Target, the transcription elongation factor Spt4 from a Thermoprotei archaeon (possibly one domain of it): MPRREPLSSFLACRRCKALFSVPQKSEEPIRCPYCGSTDVSDDWEGLVIIADVNSLIAQRLNIKRPGYYAIKVR

Starting antibody Fv, with VH and VL each numbered sequentially: VH: QVQLQETGGGLVQPGGSMKISCVTSGFSFLFRAMSWVRQSPGKGLEWVAEIDDFVRGRTTYYAPSVKGRFTVSRDDSQNMVYLQMNNLRAEDTGIYYCAQSGPLEDFFSYWGQGTTVTVSS VL: DIVLTQTPLTLPVSPGQRATISCRASQSVTYGGDSYLNWYQQKPGQPPKLLVHAATNLASGVPARFSGSGSGTDFTLTIHPVEPEDFATYYCQQDYSNPLTFGGGTKLEIK

Predicted starting complex, target first:
């Protein structure tokens, strides 16, 4: 496993669209570290990186925190 | 326009300490991992330290040759990266570059001009 | 640590010819079909400049006469045709595992 995960291995939250890396295997359910939802998917496409939550694209997408986000999550 | 500028190098005696800095501009610093890479005639290019972006928890990593002696840090509000170097040795002598990785990639897309650190009696 | 061994150490070539620079890793830097091997060019008094990432992808603004190839442990940077501005030192670098490591460099010299 390379030191830095490829983007394709990230999970997306179905609730908030945040992309995140999965920790090493655990007995706990995988939760979105941003909203706490367990409704996560490995089937996502598109990437938006939000640095400024006041930007037009952040407002249009209703994104409240800086982060990596999927455009579409299935 | 991406710019990285290192400052703070100079002459220091063995066992001494020094802090070098890198100011950045022209990109979204918050989502960039930043590294220090040094270069010397005897050892060539050597990765020294890395600090991850905000999303990845600003996690720090160190080369074995400097672990325990060097501390990398960042100030995201000022777009600054720092390297605190303690217990310096002659083999730490070199040009120290600040280098930027892409938000999703580990290769070094942009480099500063370097600041020279000389550890000598 | 992954050791990168570059050959040759010095490569004399004439402008217009082909230059081939080798980088061998002490263990594989390829995973899932992706190679974690980069190439940099450095001229005296300047920092390194990225040429190739992921073994084969040219960085923005790099001329098509540069190409990277290889996988696993064996990688090659090819310059064809060599131009006068290409005389410089070339470094490979792996970003597969910590510590990140560089090859020892290959100096491309005018023959």
């Amino acid at each position: 496993m390379p030191r830095r995960e490829p983007l394709s291995s990230f999970l997306a939250c179905r609730r908030c669209k945040a992309l995140f890396s999965v920790p090493q295997k655990s007995e706990e359910p995988i939760r979105c570290p941003y909203c706490g939802s367990t409704d996560v998917s490995d089937d996502w496409e598109g990437l938006v990186i939000i640095a400024d939550v006041n930007s037009l694209i952040a407002q249009r997408l209703n994104i409240k925190r800086p982060g990596y986000y999927a455009i579409k999550v299935r | 326009q991406v710019q990285l500028q290192e400052t703070g190098g100079g002459l220091v005696q063995p066992g001494g300490s020094m802090k070098i800095s890198c100011v950045t501009s022209g990109f979204s610093f918050l989502f960039r991992a930043m590294s220090w890479v040094r270069q010397s005639p005897g050892k060539g290019l050597e990765w020294v330290a890395e600090i991850d972006d905000f999303v990845r928890g600003r996690t720090t990593y160190y080369a074995p040759s400097v672990k325990g002696r060097f501390t990398v840090s960042r100030d995201d509000s000022q777009n600054m990266v720092y390297l605190q170097m303690n217990n310096l040795r002659a083999e730490d002598t070199g040009i120290y570059y600040c280098a930027q990785s892409g938000p999703l990639e580990d290769f070094f897309s942009y480099w500063g001009q370097g600041t020279t650190v000389t550890v000598s009696s | 640590d992954i050791v990168l061994t570059q050959t040759p150490l010095t490569l004399p070539v004439s402008p217009g010819q082909r230059a081939t620079i080798s980088c061998r890793a002490s263990q594989s830097v390829t995973y899932g079909g992706d190679s974690y091997l980069n190439w940099y060019q450095q001229k005296p008094g300047q920092p390194p400049k990225l040429l190739v990432h992921a073994a084969t992808n040219l960085a923005s603004g790099v001329p098509a006469r540069f190409s990277g190839s290889g996988s696993g442990t064996d990688f090659t940077l090819t310059i064809h045709p060599v131009e006068p501005e290409d005389f410089a030192t070339y470094y490979c670098q792996q970003d597969y595992s910590n510590p990140l490591t560089f090859g020892g460099g290959t100096k491309l010299e005018i023959k």

The site on the target takes in the positively charged N-terminal loop from M1 to E5, helical L7, and the strand residues L19, F20, I49, I50, G67 and Y68. Loop residues F10, S21, P33, Y34, A51, R65 and P66 complete it. Every structure and every change in binding described here comes from computation, and none from measurement.

Problem: The starting design cannot be placed reliably on the target, so it has no contacts to go by. What happens with VH A33L in CDR-H1 and VH P103I in CDR-H3?

Solution: Predicted binding is far stronger, and this variant becomes the running best. VH L33 rests against target R4, while VH I103 grazes target I49. Added nonpolar surface may help seat the loops, though neither substitution can be credited alone.

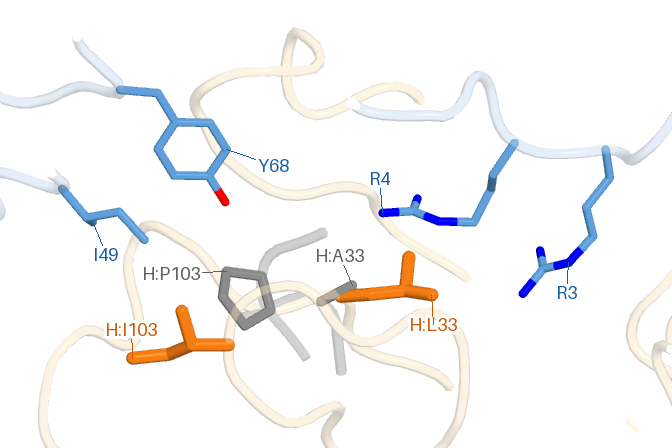
VH A33L and P103I near target R3, R4, I49 and Y68, with old side chains in gray, new ones in orange and target residues in blue. In every panel, a dashed line is a polar contact in that particular model; some don't hold up in repeat predictions, and the text doesn't count them.

Problem: VH L104 in CDR-H3 lies against target L47, I49 and Y68. What does L104T do?

Solution: It is predicted to be highly damaging and is dropped. Threonine trades those partners for target L7, and VL loses contacts with target P2 and R3. A short, polar side chain probably covers this hydrophobic patch poorly.

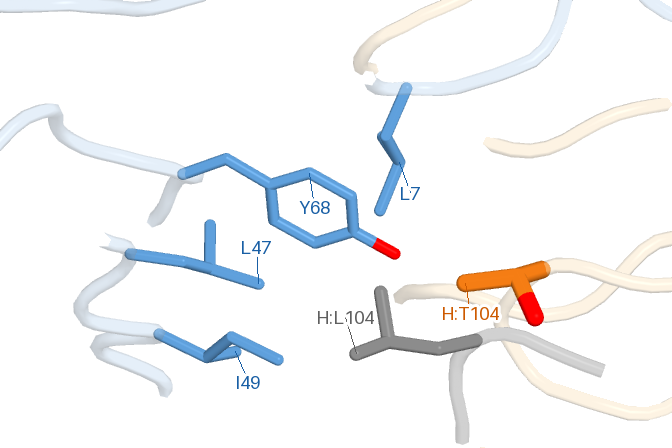
VH L104T with target L7, L47, I49 and Y68.

Problem: VH F31 spans target I49 to A51 and P66 to Y68. VH R56 in CDR-H2 lies against target F10 and the like-charged R4, and hydrogen bonds to the backbone of target E5. How do F31M and R56K fare together?

Solution: This variant is expected to be a much weaker binder and is set aside. Methionine keeps only target P66 to Y68. Lysine keeps target F10 and the unfavorable charge but loses the hydrogen bond, and VH D53 loses its salt bridge to target R4. Either substitution could be responsible.

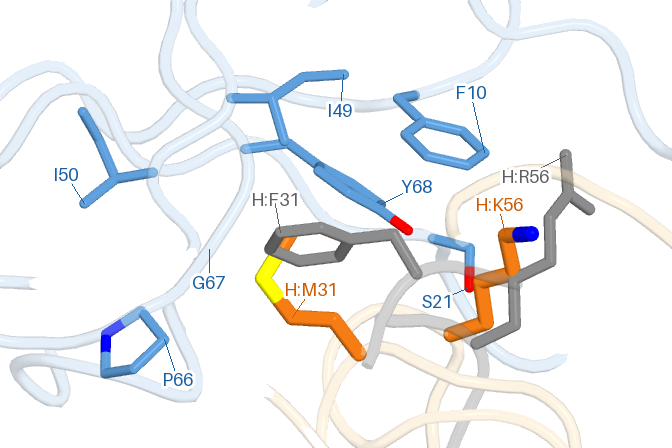
VH F31M and R56K with target F10, S21, I49, I50 and P66 to Y68.

Problem: VH E50 forms a salt bridge with target R3, and VL Y36 in CDR-L1 touches target P2. What follows from VH E50L with VL Y36I?

Solution: Predicted binding is weaker, so the running best stands. Isoleucine still reaches target P2, but leucine only brushes target R3. The missing salt bridge is a plausible cause, although it is not tested separately.

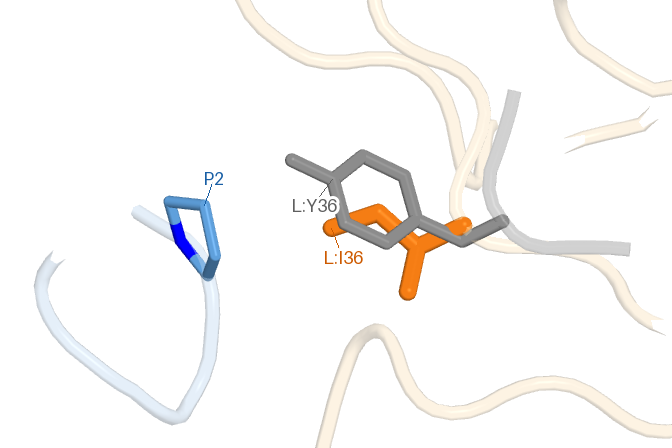
VL Y36I beside target P2.

Problem: VH R56 contacts target E5 and F10 while sitting close to the positive R4. What is the effect of reversing its charge with R56E?

Solution: The substitution is expected to reduce affinity sharply and is not kept. Glutamate makes only glancing contact with target R4 and Y68, and CDR-H1 loses contacts with target R4, P66 and G67. Arginine's reach and hydrogen bonding apparently outweigh the repulsion.

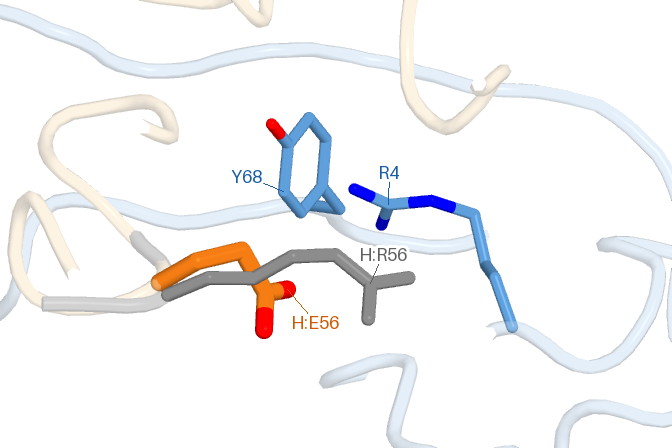
VH R56E with target R4 and Y68, the old binder overlaid on the new pose.

Problem: VH D106 in CDR-H3 lies against target R4 and forms a salt bridge with it. How does D106S compare?

Solution: It is predicted to be damaging and is discarded. Residue 106 now makes only a backbone hydrogen bond to target R3. Neutral serine cannot pair with arginine's charge, and new contacts elsewhere seem not to compensate.

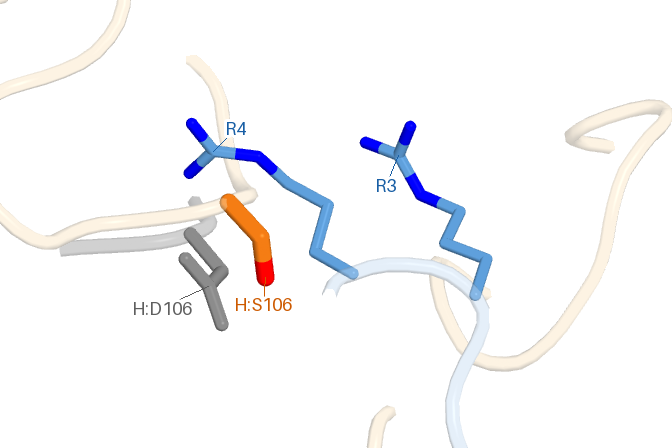
VH D106S with target R3 and R4.

Problem: VH L30 touches target P66, and VL L100 in CDR-L3 touches target R3. What comes of VH L30A with VL L100P?

Solution: Predicted binding is much weaker, and neither is kept. Alanine has no lasting contact. Proline still meets target R3, but VL D95 loses its backbone hydrogen bond to that residue. Lost packing, an altered CDR-L3 shape or both may be at work.

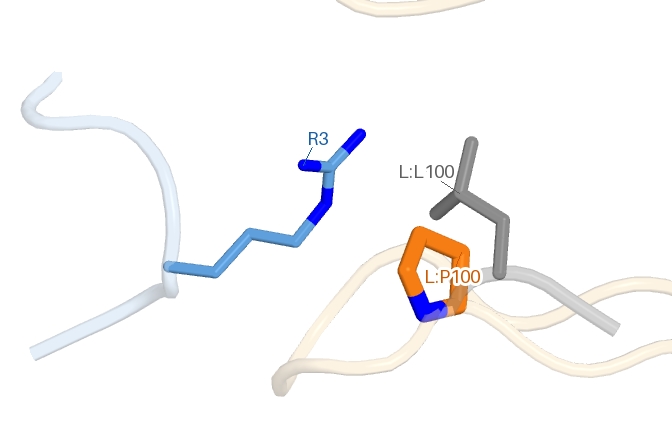
VL L100P beside target R3.

Problem: VH L30 and L33 rest on target P66 and R4, respectively. What if they undergo L30F and L33A?

Solution: The pair is predicted to be severely damaging and is dropped. The binder no longer settles into a reliable pose, so contacts offer no explanation. L33A undoes part of the earlier gain, but the bulkier phenylalanine could also be at fault.

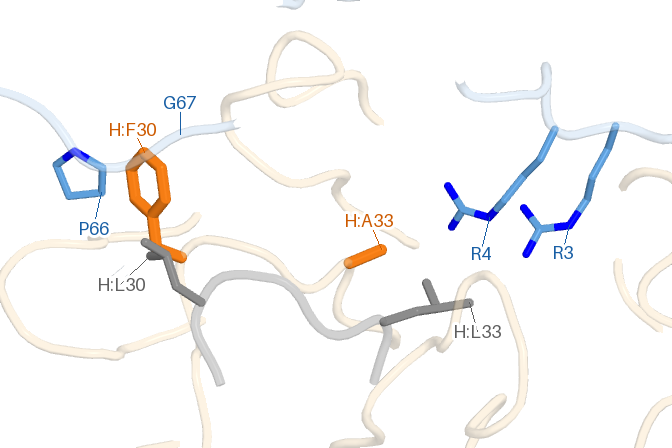
VH L30F and L33A with target R3, R4, P66 and G67.

Problem: VH S28 grazes target A51, and VH D52 forms a salt bridge with target R4. How does a variant with S28E and D52E do?

Solution: It is expected to be a far weaker binder and goes no further. Its placement is too uncertain to read contacts from. Keeping a negative charge at VH 52 is not enough here, perhaps because length matters or because glutamate suits VH 28 poorly.

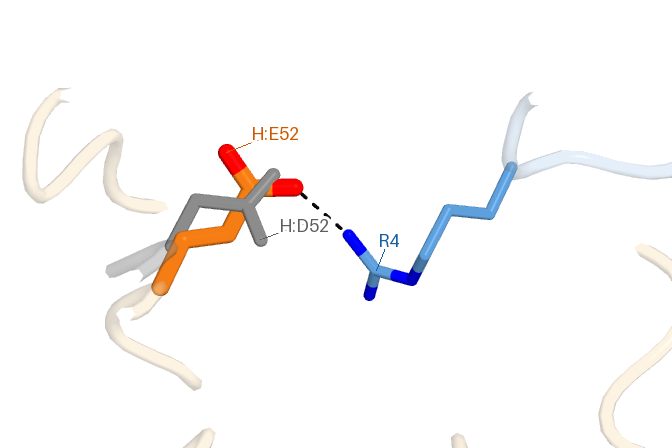
VH D52E beside target R4.

Problem: VH D52 pairs with target R4, and VH I103 lightly touches target I49. What do D52Q and I103P bring?

Solution: They are expected to reduce affinity greatly, and the running best stays. Again there is no dependable pose. The variant both removes a charge and restores the starting proline, and the two effects cannot be separated.

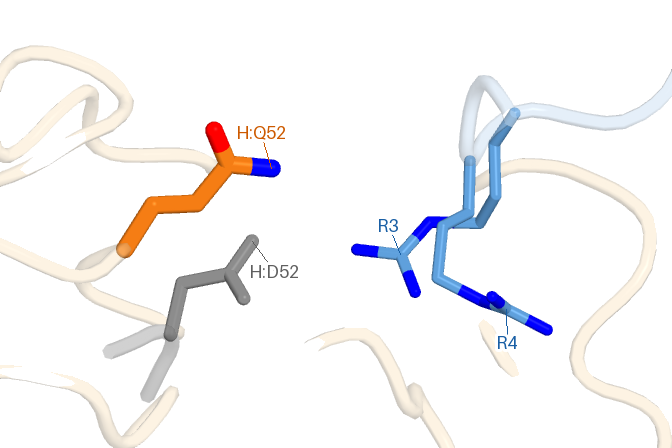
VH D52Q with target R3 and R4.

Problem: VL Y36 lies against target P2. What does Y36E do on its own?

Solution: Predicted binding is weaker, and tyrosine is retained. Glutamate finds no stable partner, and VL Y96 also loses target P2. Proline's ring probably prefers an aromatic or nonpolar neighbor to a charged one.

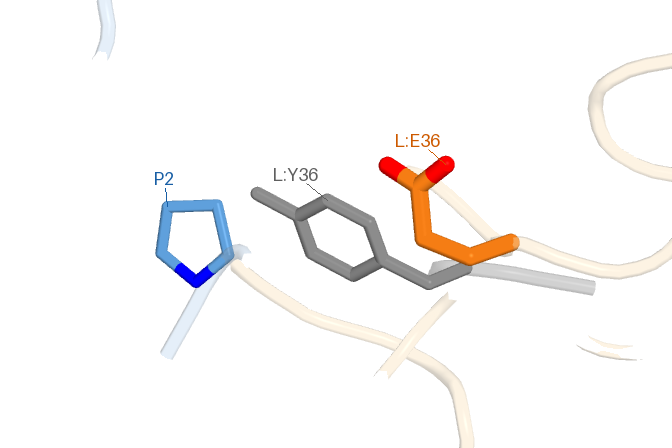
VL Y36E beside target P2.

Problem: VH L30 meets target P66, while VH R56 meets target R4, E5 and F10. What is the result of L30E with R56H?

Solution: The combination is predicted to be very damaging and is left behind. With no trustworthy pose, any reason is a guess: a charge replaces a nonpolar contact, and histidine lacks arginine's reach.

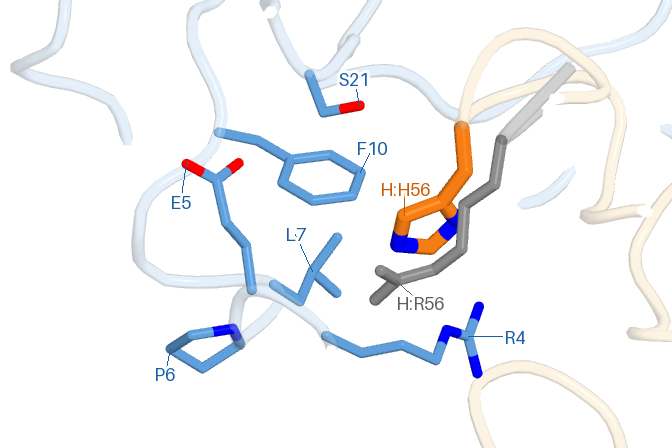
VH R56H with target R4 to L7, F10 and S21.

Problem: VH F31 contacts target I49 to A51 and P66 to Y68. How does F31L fare?

Solution: It is expected to enhance affinity and becomes the running best. Leucine keeps only target P66 to Y68, but VH S28 now rests on target A51 and P66, and VH F27 reaches target D52. The smaller side chain may let CDR-H1 settle closer. Methionine kept the same partners earlier, so its narrower footprint alone is unlikely to explain that variant's result.

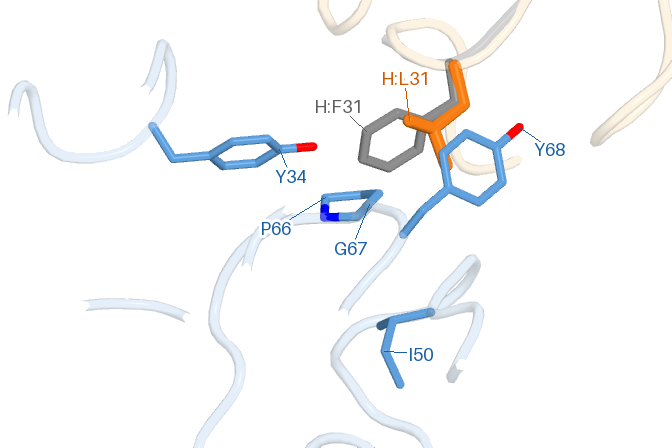
VH F31L with target Y34, I50 and P66 to Y68, the old binder superposed on the new pose.

Problem: VH V55 in CDR-H2 touches target F20, Y34 and Y68, and shares a backbone hydrogen bond with target S21. What about V55P?

Solution: This variant is expected to be a stronger binder and is carried forward. Proline keeps the hydrogen bond and target Y68 but gives up the other two rings, while the backbone of VH E105 gains a hydrogen bond to target R4. The contacts do not clearly explain the gain; proline may stiffen the loop in a useful shape.

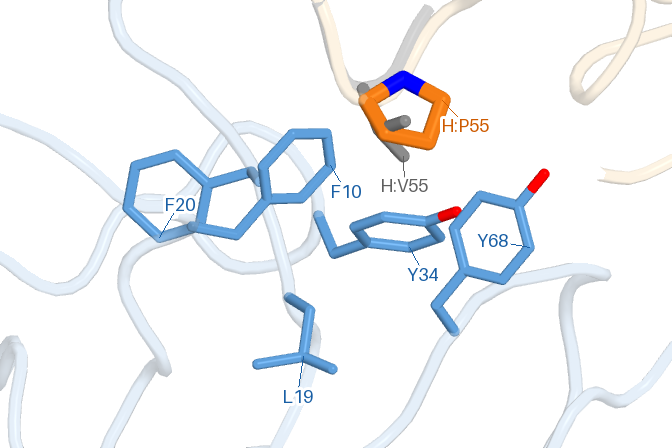
VH V55P with target F10, L19, F20, Y34 and Y68.

Problem: VL S97 in CDR-L3 just brushes target R3. What does S97A do?

Solution: It is predicted to be tolerated, with no clear gain, so serine stays. Alanine makes the same faint contact, suggesting that the hydroxyl contributes little.

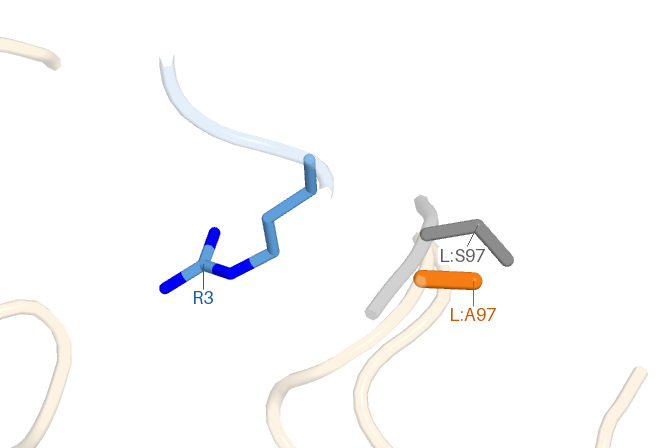
VL S97A beside target R3.

Problem: VH R32 has no persistent target contact, and VH D53 forms a salt bridge with target R4. What happens with R32S and D53E?

Solution: The pair is predicted to be advantageous and joins the running best. Serine also stays clear of the target. Glutamate keeps the salt bridge and both rests against and hydrogen bonds to target Y68, while VH D106 gains a salt bridge to target R3. Greater reach at VH 53 may help, as may losing a positive charge opposite a basic site, but neither is isolated.

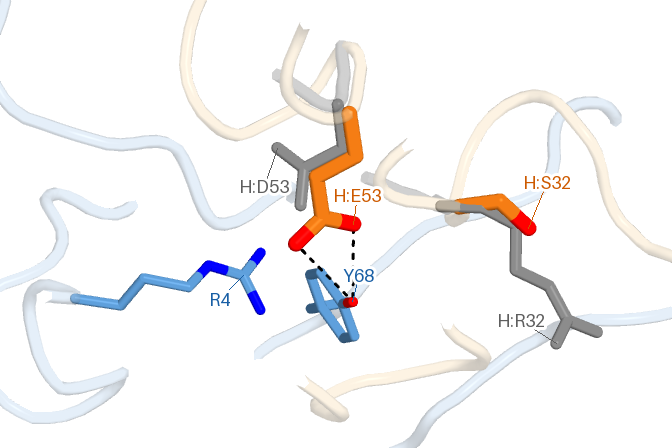
VH R32S and D53E with target R4 and Y68.

Problem: VH L31 covers target P66 to Y68, and VL S97 grazes target R3. How do VH L31V and VL S97K compare with the running best?

Solution: Predicted binding is about the same, and the pair is not adopted. Valine keeps only target P66, while lysine hydrogen bonds to the backbone of target M1. New contacts elsewhere, including VH L30 with target R65, may offset the lost packing.

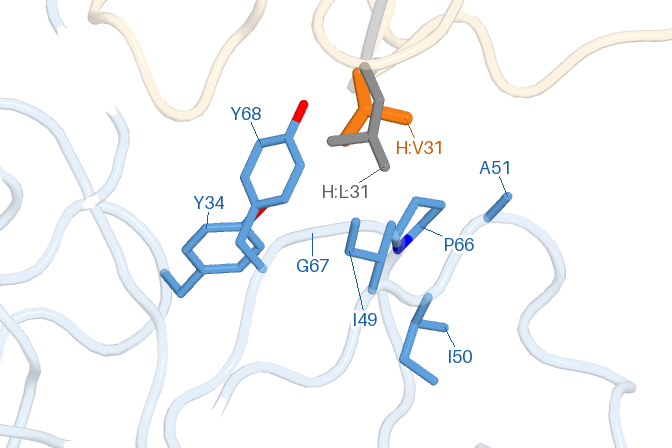
VH L31V with target Y34, I49 to A51 and P66 to Y68.

The best design overall carries VH F31L, R32S, A33L, D53E, V55P and P103I, with VL unchanged. It has a confidently modelled interface, and its predicted binding is far stronger than that of the start.

Final sequence: VH: QVQLQETGGGLVQPGGSMKISCVTSGFSFLLSLMSWVRQSPGKGLEWVAEIDEFPRGRTTYYAPSVKGRFTVSRDDSQNMVYLQMNNLRAEDTGIYYCAQSGILEDFFSYWGQGTTVTVSS VL: DIVLTQTPLTLPVSPGQRATISCRASQSVTYGGDSYLNWYQQKPGQPPKLLVHAATNLASGVPARFSGSGSGTDFTLTIHPVEPEDFATYYCQQDYSNPLTFGGGTKLEIK

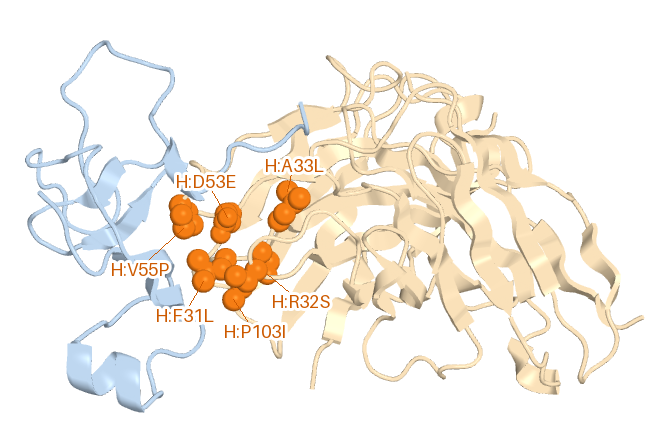
The final complex, with the target in pale blue, the binder in pale orange and side chains that differ from the start as orange spheres.

The predictions favor a binder that surrounds target R3 and R4 with acidic side chains: VH E50 for R3, VH D52 and E53 for R4, and VH D106 for both. VH L33 and VL L100 add nonpolar packing against these arginines, and VL Y31, Y36 and Y96 enclose target M1 and P2. Along target L7, I49 and P66 to Y68, the favored side chains are aliphatic, namely VH L30, L31, I103 and L104. In CDR-H2, VH F54 covers target P33 and Y34, proline suits VH 55, and arginine is preferred at VH 56 despite its charge. VL 97 appears permissive.

The clearest things to avoid, each predicted to weaken binding on its own, are threonine at VH 104, serine at VH 106, and glutamate at VH 56 or VL 36. Changes at VH 30, 50 and 52 also look risky, though they are only tested alongside other substitutions.